A minibinder for a DUF86 domain-containing protein

The surface covered by the binder was a mostly helical face, with a short stretch of loop, where charged side chains lay among hydrophobic ones. It belonged to a DUF86 domain-containing protein from the Terrabacteria group.

The target sequence was: MGRDLQYLLDILQSAELILTYMNQCSREDFTTNLQLQDAVIRRLLIIAETAKRISEQARQSLPTIPWQEINGMRNRLVHEYDDINLSIVWNVVETELPVLIQELKALIPPETGTTPL

The starting binder, a helical design of 92 residues, was: DESELSEELRRILAEAMEVFGEFLDLYEELKNAPDISEEDWEEVRQIFIEFLKLLREFDDNFGDDDDEDDYMADEFDDMLAQVLRLWDRFLQ

Here is the predicted structure of the unmutated complex.
């Protein structure tokens, strides 16, 4: 599907935006800022929902991307949105998003070329 | 029986469509507002939470043995994607 690359780019952009929001943000800053918490959680949901639209064939061709962890993240966030465990959200941002960004950048040309399709 | 399960899933979907309509109404009201207050944000958040509870209820009852369920799951996914896209525009 020609749209799979655009979805991957959207995921990358959203992940990088979260890191921009959280730049220089301490855990204490995050836990006291409800609007920041909501923005980060919504962006994580956008990442997860965009990942669901990526074709199975594209997912199989990109095994270094942690598809199962992204789906698990969606499920946790959907079920816990109104009583979110901020430690889980913090850990996703601190440890999982940088890895996801690194994997996406390794697979997607920096000029947004669509050569692999 | 399967017709009872399908009727329950249709009920959940209908409630989700109603809550989605509430979200669209609120979005229309707020998209032209000069400022979105914290109370407006809380209202958006509560409607979104209500929608997610219906999605969870649907997911808990969803089977993989019926094409009818696939249609309803697709409609739920479409509504969720629209809610998230529209809500993201509130942040601009």

All structures and outcomes came from computational predictions, and none was measured. Each candidate was compared with the reference, the best design up to that point. The first reference was the starting binder, which could not be placed reliably on the target.

With W41I+A81L+D88E in the sequence, predicted affinity was higher. The binder now had a defined position. On its third helix, L81 rested against target I46 and R53, and E88 formed a salt bridge with target R43, while I41 on the second helix made no consistent contact. The added hydrophobic surface and longer acid may both have helped, but no edit was isolated. All three were carried forward.

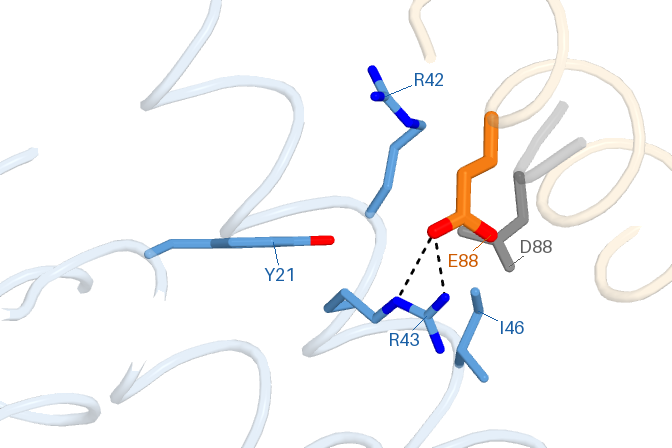
The binder's D88E edit is shown near target Y21, R42, R43 and I46, with the old side chain gray, the new one orange and target residues blue. Throughout, dashed lines are the polar contacts of just the one model drawn; the description keeps to bonds found in a majority of the models.

The L55F variant was predicted to bind less strongly than the reference. On the binder's second helix, L55 had nestled against target R74 and V78, and with phenylalanine there the complex became uncertain. The rigid ring may have been too bulky for that space.

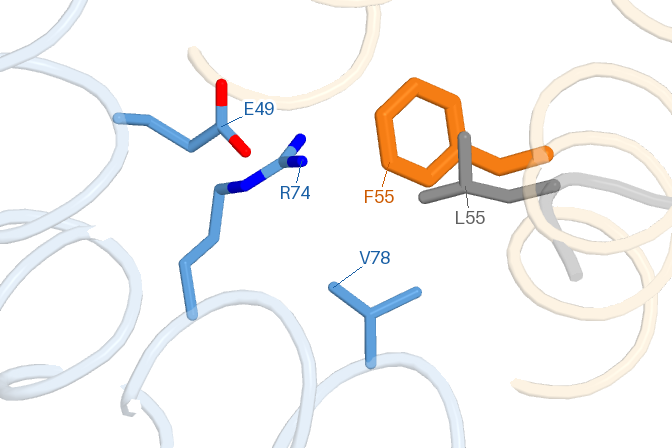
The binder's L55F edit is shown with target E49, R74 and V78.

R85Y performed better than the reference in the prediction. The arginine, on the third helix, had only grazed target D10, whereas the tyrosine lay against target I46. Covering that hydrophobic side chain with a ring plausibly outweighed a lost contact between binder R56 and target V78. This became the reference.

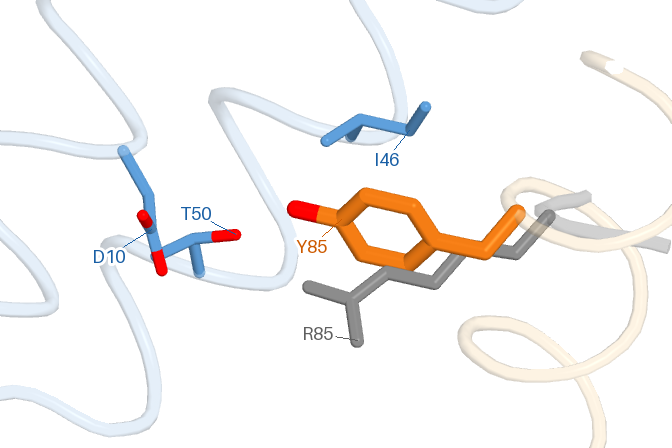
The binder's R85Y edit is shown with target D10, I46 and T50.

E75A was computed to be about as good a binder as the reference. Neither side chain at this third-helix position engaged the target consistently. Binder R56 gained a salt bridge with target D82, to no clear benefit, and the edit was not kept.

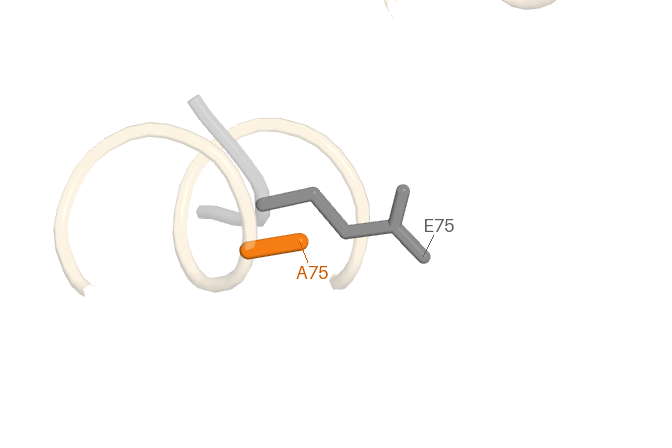
The binder's E75A edit is shown, with no target residue close enough to draw.

For R45M, predicted binding deteriorated. Binder R45, on the second helix, had formed a salt bridge with target D38, and the uncharged methionine merely brushed target D38 and Y81. Binder I49 also lost touch with target D82. New contacts from binder R56 to target V78 and D82 did not compensate, suggesting that the charge pair mattered.

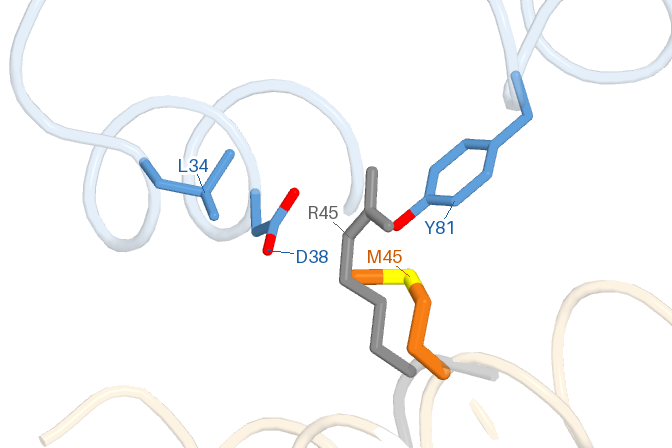
The binder's R45M edit is shown with target L34, D38 and Y81.

Once I41Y was in place, predicted affinity was much higher. The isoleucine had hardly reached target Q35, but the tyrosine leaned on it and hydrogen-bonded to target D38. A long ring ending in a hydroxyl seemed well suited to this polar patch. Binder R45 also settled against target L34 and D38, and binder R56 against target V78. This became the reference.

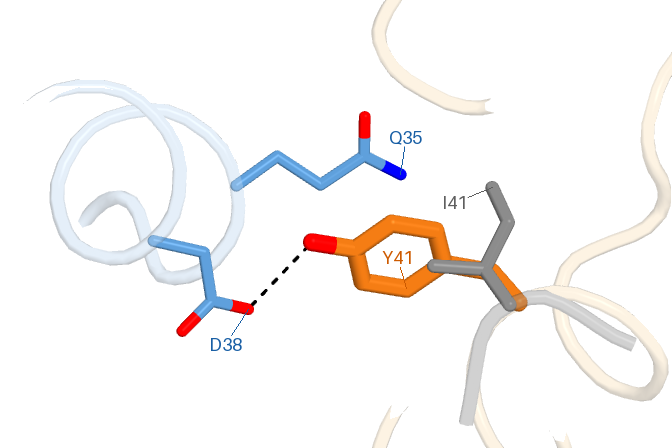
The binder's I41Y edit is shown with target Q35 and D38.

The D59I variant was expected to bind less strongly than the reference. On the second helix, it traded a salt bridge with target R74 for packing against target H79. Although binder Y41 gained packing on target D38, the lost charge pair was apparently worth more in this setting.

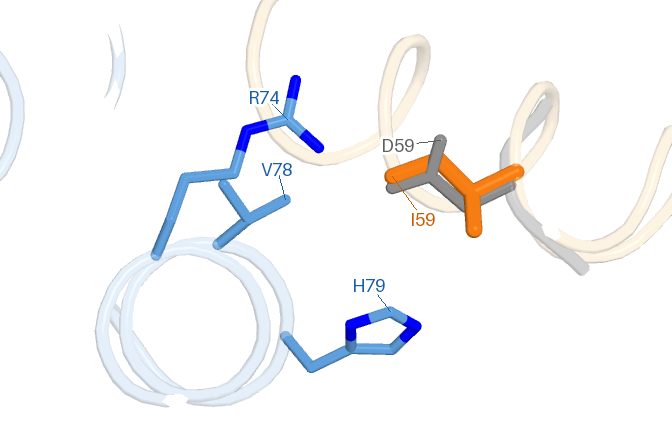
The binder's D59I edit is shown with target R74, V78 and H79.

R56G outperformed the reference in the model. This second-helix arginine had packed against target V78 and H79, hydrogen-bonded to their backbone and paired with target D82. Glycine scarcely touched V78 and H79, but binder D60 gained a hydrogen bond to target H79. Removing the long side chain may have let the helix sit more comfortably, though the contacts did not fully explain the gain. The glycine was carried forward.

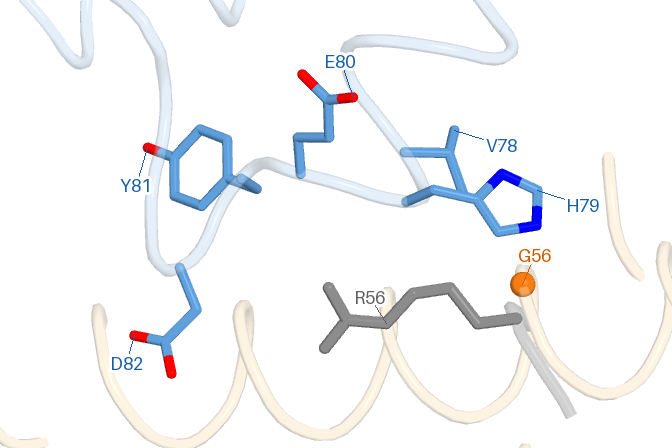
The binder's R56G edit is shown with target V78, H79, E80, Y81 and D82.

L80F was predicted to be as good a binder as the reference. The leucine, on the third helix, had touched target E49, and the ring also reached target L45 and V78. However, binder D77 lost its salt bridge with target R74, and binder L81 slipped off target I46. Gains and losses may have cancelled, and leucine stayed.

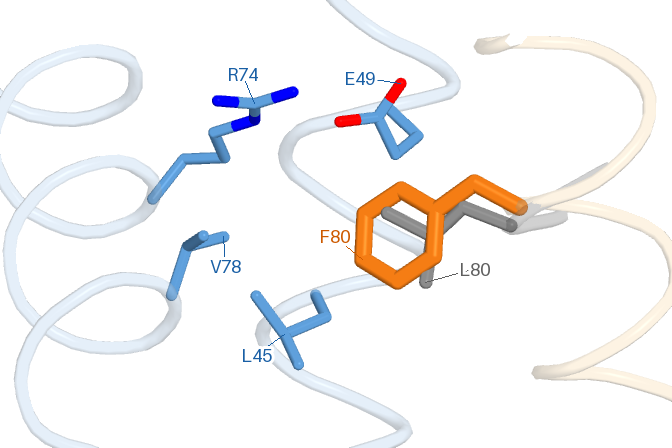
The binder's L80F edit is shown with target L45, E49, R74 and V78.

For L81N, predicted binding remained about the same. The leucine's packing on target I46 gave way to a glancing contact with target R53, and binder E88 lost its salt bridge with target R43. Neither lost contact seemed essential here, but the edit brought no advantage and was dropped.

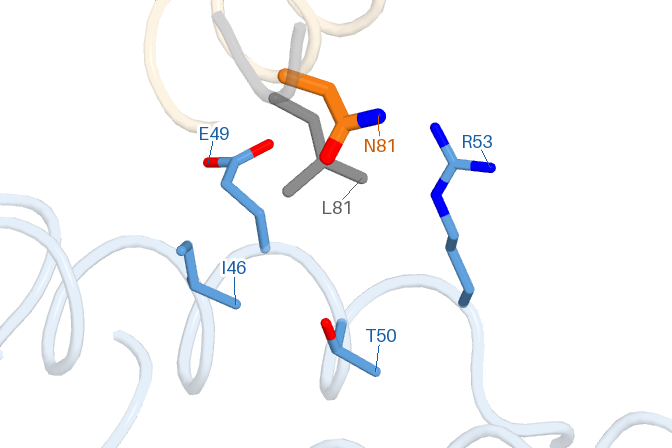
The binder's L81N edit is shown with target I46, E49, T50 and R53.

With L84F in the sequence, predicted affinity was much lower. Binder L84, on the third helix, had packed against target R42, L45 and I46, and made a backbone hydrogen bond to R42. Phenylalanine touched the same residues but lost that bond. The larger side chain may have disturbed a snug fit, even with the same neighbors around it.

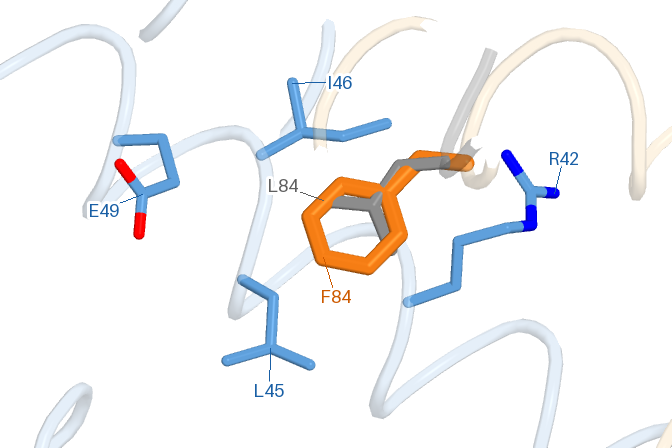
The binder's L84F edit is shown with target R42, L45, I46 and E49.

The E42W variant was computed to bind about as strongly as the reference. Glutamate and tryptophan alike only skimmed target L34 from the second helix. The position seemed too peripheral for a large ring to help, and glutamate stayed.

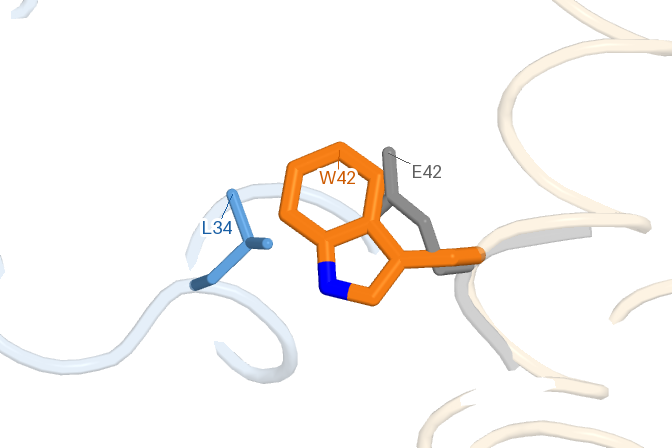
The binder's E42W edit is shown with target L34.

Y41L+L52M+L84W+W87Y performed far worse than the reference in the prediction, and no dependable complex emerged. In the reference, binder Y41 had engaged target Q35 and D38, binder L52 had rested on target Y81, binder L84 on target R42, L45 and I46, and binder W87 on target D38 and R42. Losing the hydroxyl at 41 and crowding position 84 were plausible causes, given earlier candidates, but the effects could not be separated.

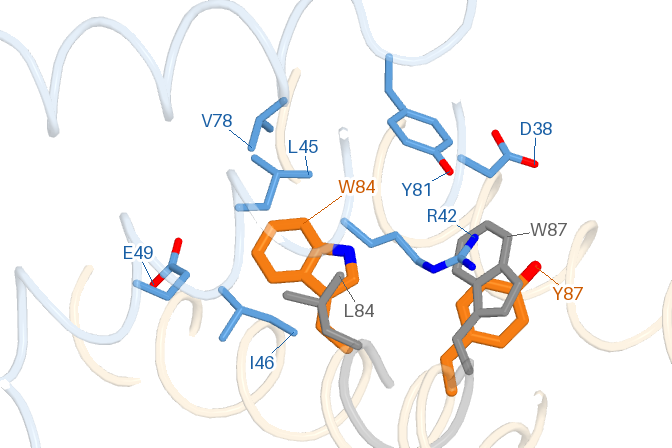
The binder's L84W and W87Y edits are shown with target D38, R42, L45, I46 and Y81.

E8L was, by prediction, as good a binder as the reference. The position lay on the first helix, where neither residue made lasting contact with the target, so the added hydrophobic surface had no evident partner. It was not kept.

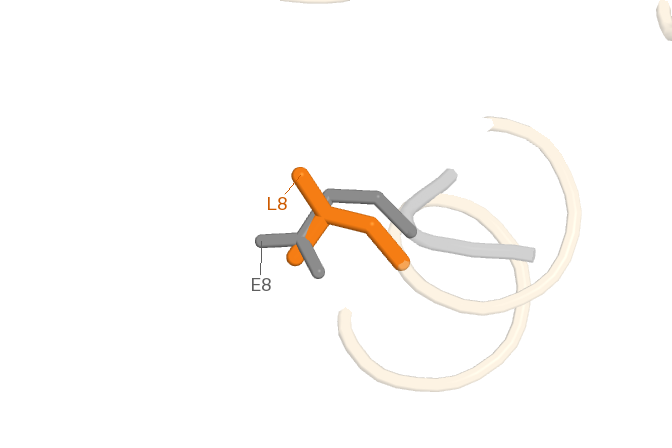
The binder's E8L edit is shown, with no target residue within drawing range.

For F48L, modelled binding was essentially unchanged. From the second helix, both side chains packed against target Y81, suggesting that this contact did not require an aromatic ring. Phenylalanine stayed.

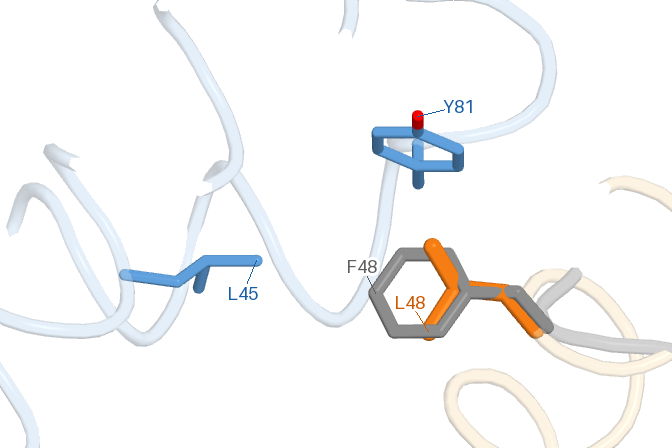
The binder's F48L edit is shown with target L45 and Y81.

Once R45Q was introduced, predicted affinity was much lower. The arginine had lain along target L34 and D38 and formed a salt bridge with the latter. Glutamine offered only a hydrogen bond to D38, and new packing between binder E88 and target R43 did not make up the difference. Together with R45M, this pointed to a need for both reach and positive charge.

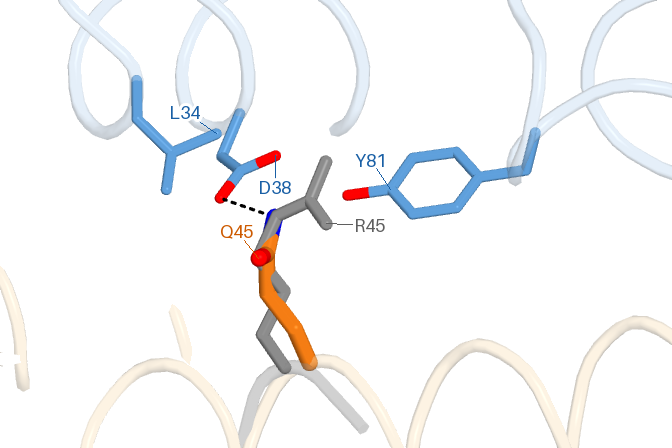
The binder's R45Q edit is shown with target L34, D38 and Y81.

The R45M+L52R+L55Q+W87L variant was predicted to bind far less strongly than the reference, and it could not be positioned with confidence. It removed the charge facing target D38, put polar groups where binder leucines had met target Y81, R74 and V78, and shrank the side chain covering target D38 and R42. R45M had already hurt on its own, but each edit's share here was unknown.

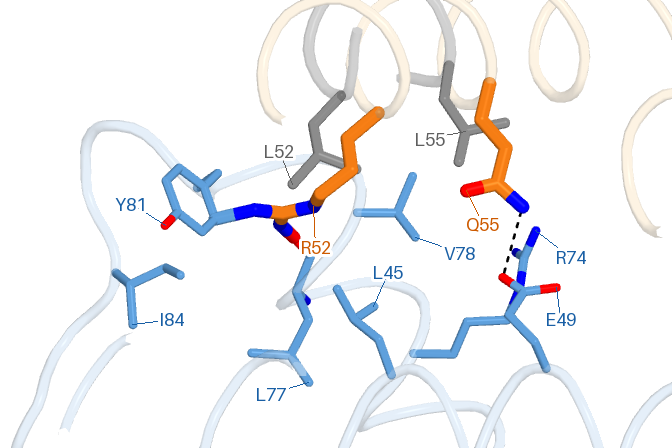
The binder's L52R and L55Q edits are shown with target L45, R74, L77, V78 and Y81.

D1S+D59I+D67P+R89D performed better than the reference in the model. Binder position 1, in a loop, and positions 67 and 89, on the third helix, had no stable target contact before or after. Binder I59 gave up the salt bridge with target R74 and packed against target N75 and H79. Binder D77 gained packing on target E49, while binder L55 lost contact with target R74 and binder L91 with target A39. D59I alone had been unfavorable before R56G, so the glycine or the accompanying edits may have changed its value. No single edit could be credited, and all four were carried forward.

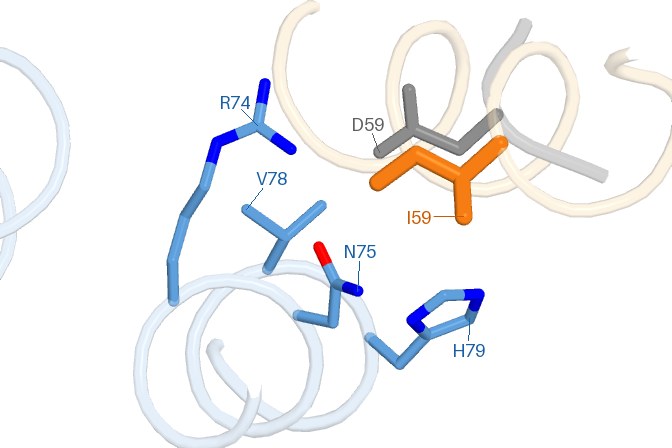
The binder's D59I edit is shown with target R74, N75, V78 and H79.

G56Q+D77H+D78H+L91K was computed to be a far worse binder than the reference, with no trustworthy placement. Binder G56 had made a backbone hydrogen bond to target H79, and binder L91 had just brushed target R42. On the third helix, binder D77 had formed salt bridges with target K52 and R74, despite the like charge of nearby target E49, and binder D78 had paired with target R53. Removing those acids or restoring bulk at 56 could have been responsible, but neither was tested separately.

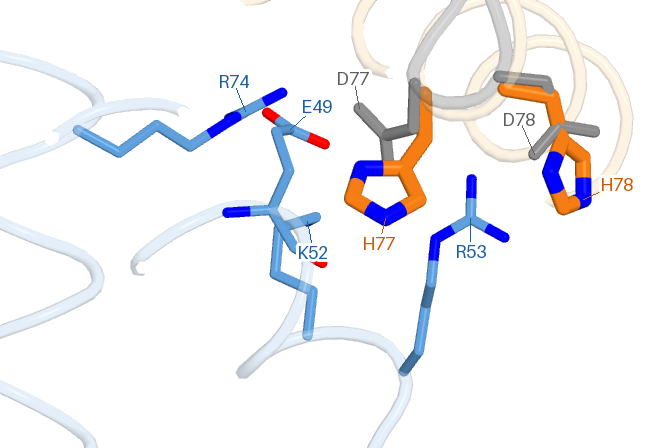
The binder's D77H and D78H edits are shown with target E49, K52, R53 and R74, with the variant laid onto the earlier design's pose.

The best design overall was the one obtained with D1S+D59I+D67P+R89D, which also carried W41Y, R56G, A81L, R85Y and D88E relative to the start. It had a confidently modelled interface and was predicted to bind far better than the starting binder.

Its sequence was: SESELSEELRRILAEAMEVFGEFLDLYEELKNAPDISEEDYEEVRQIFIEFLKLLGEFIDNFGDDDPEDDYMADEFDDMLLQVLYLWEDFLQ

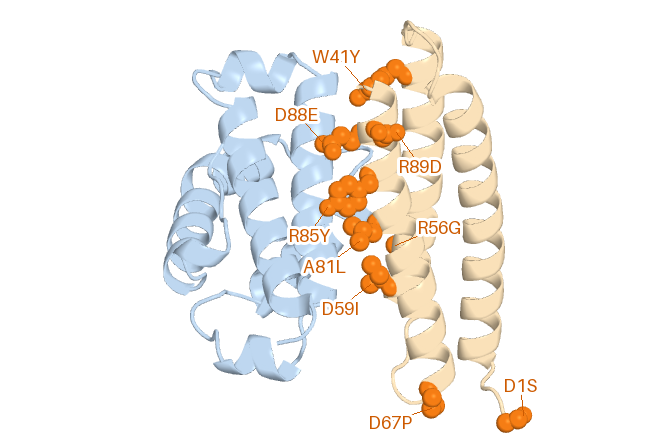
The whole final complex is shown with the target pale blue, the binder pale orange and side chains that differ from the start as orange spheres.

Taken together, the predictions favored a binder that met this target with its second and third helices. The clearest preferences were tyrosine at binder 41 and arginine at 45, both engaging target D38, leucine at 84 against target R42, L45 and I46, and tyrosine at 85 over target I46. Around target V78, H79 and Y81, they favored leucine at binder 55, glycine at 56 and a hydrophobic residue at 48, while isoleucine at 59 was favored only in combination.

The modelled interface also included hydrophobic binder residues I49, L52 and W87, binder K53 opposite target D82, and binder D60 bonded to target H79. Binder acids at 77, 78 and 88 faced target K52, R74, R53 and R43. The individual worth of these contacts was not established, and binder positions 8, 42, 75, 80 and 81 tolerated the edits tried. What the predictions argued against was neutralizing binder 45, forcing a ring into 55 or 84, or replacing several well-seated interface residues at once.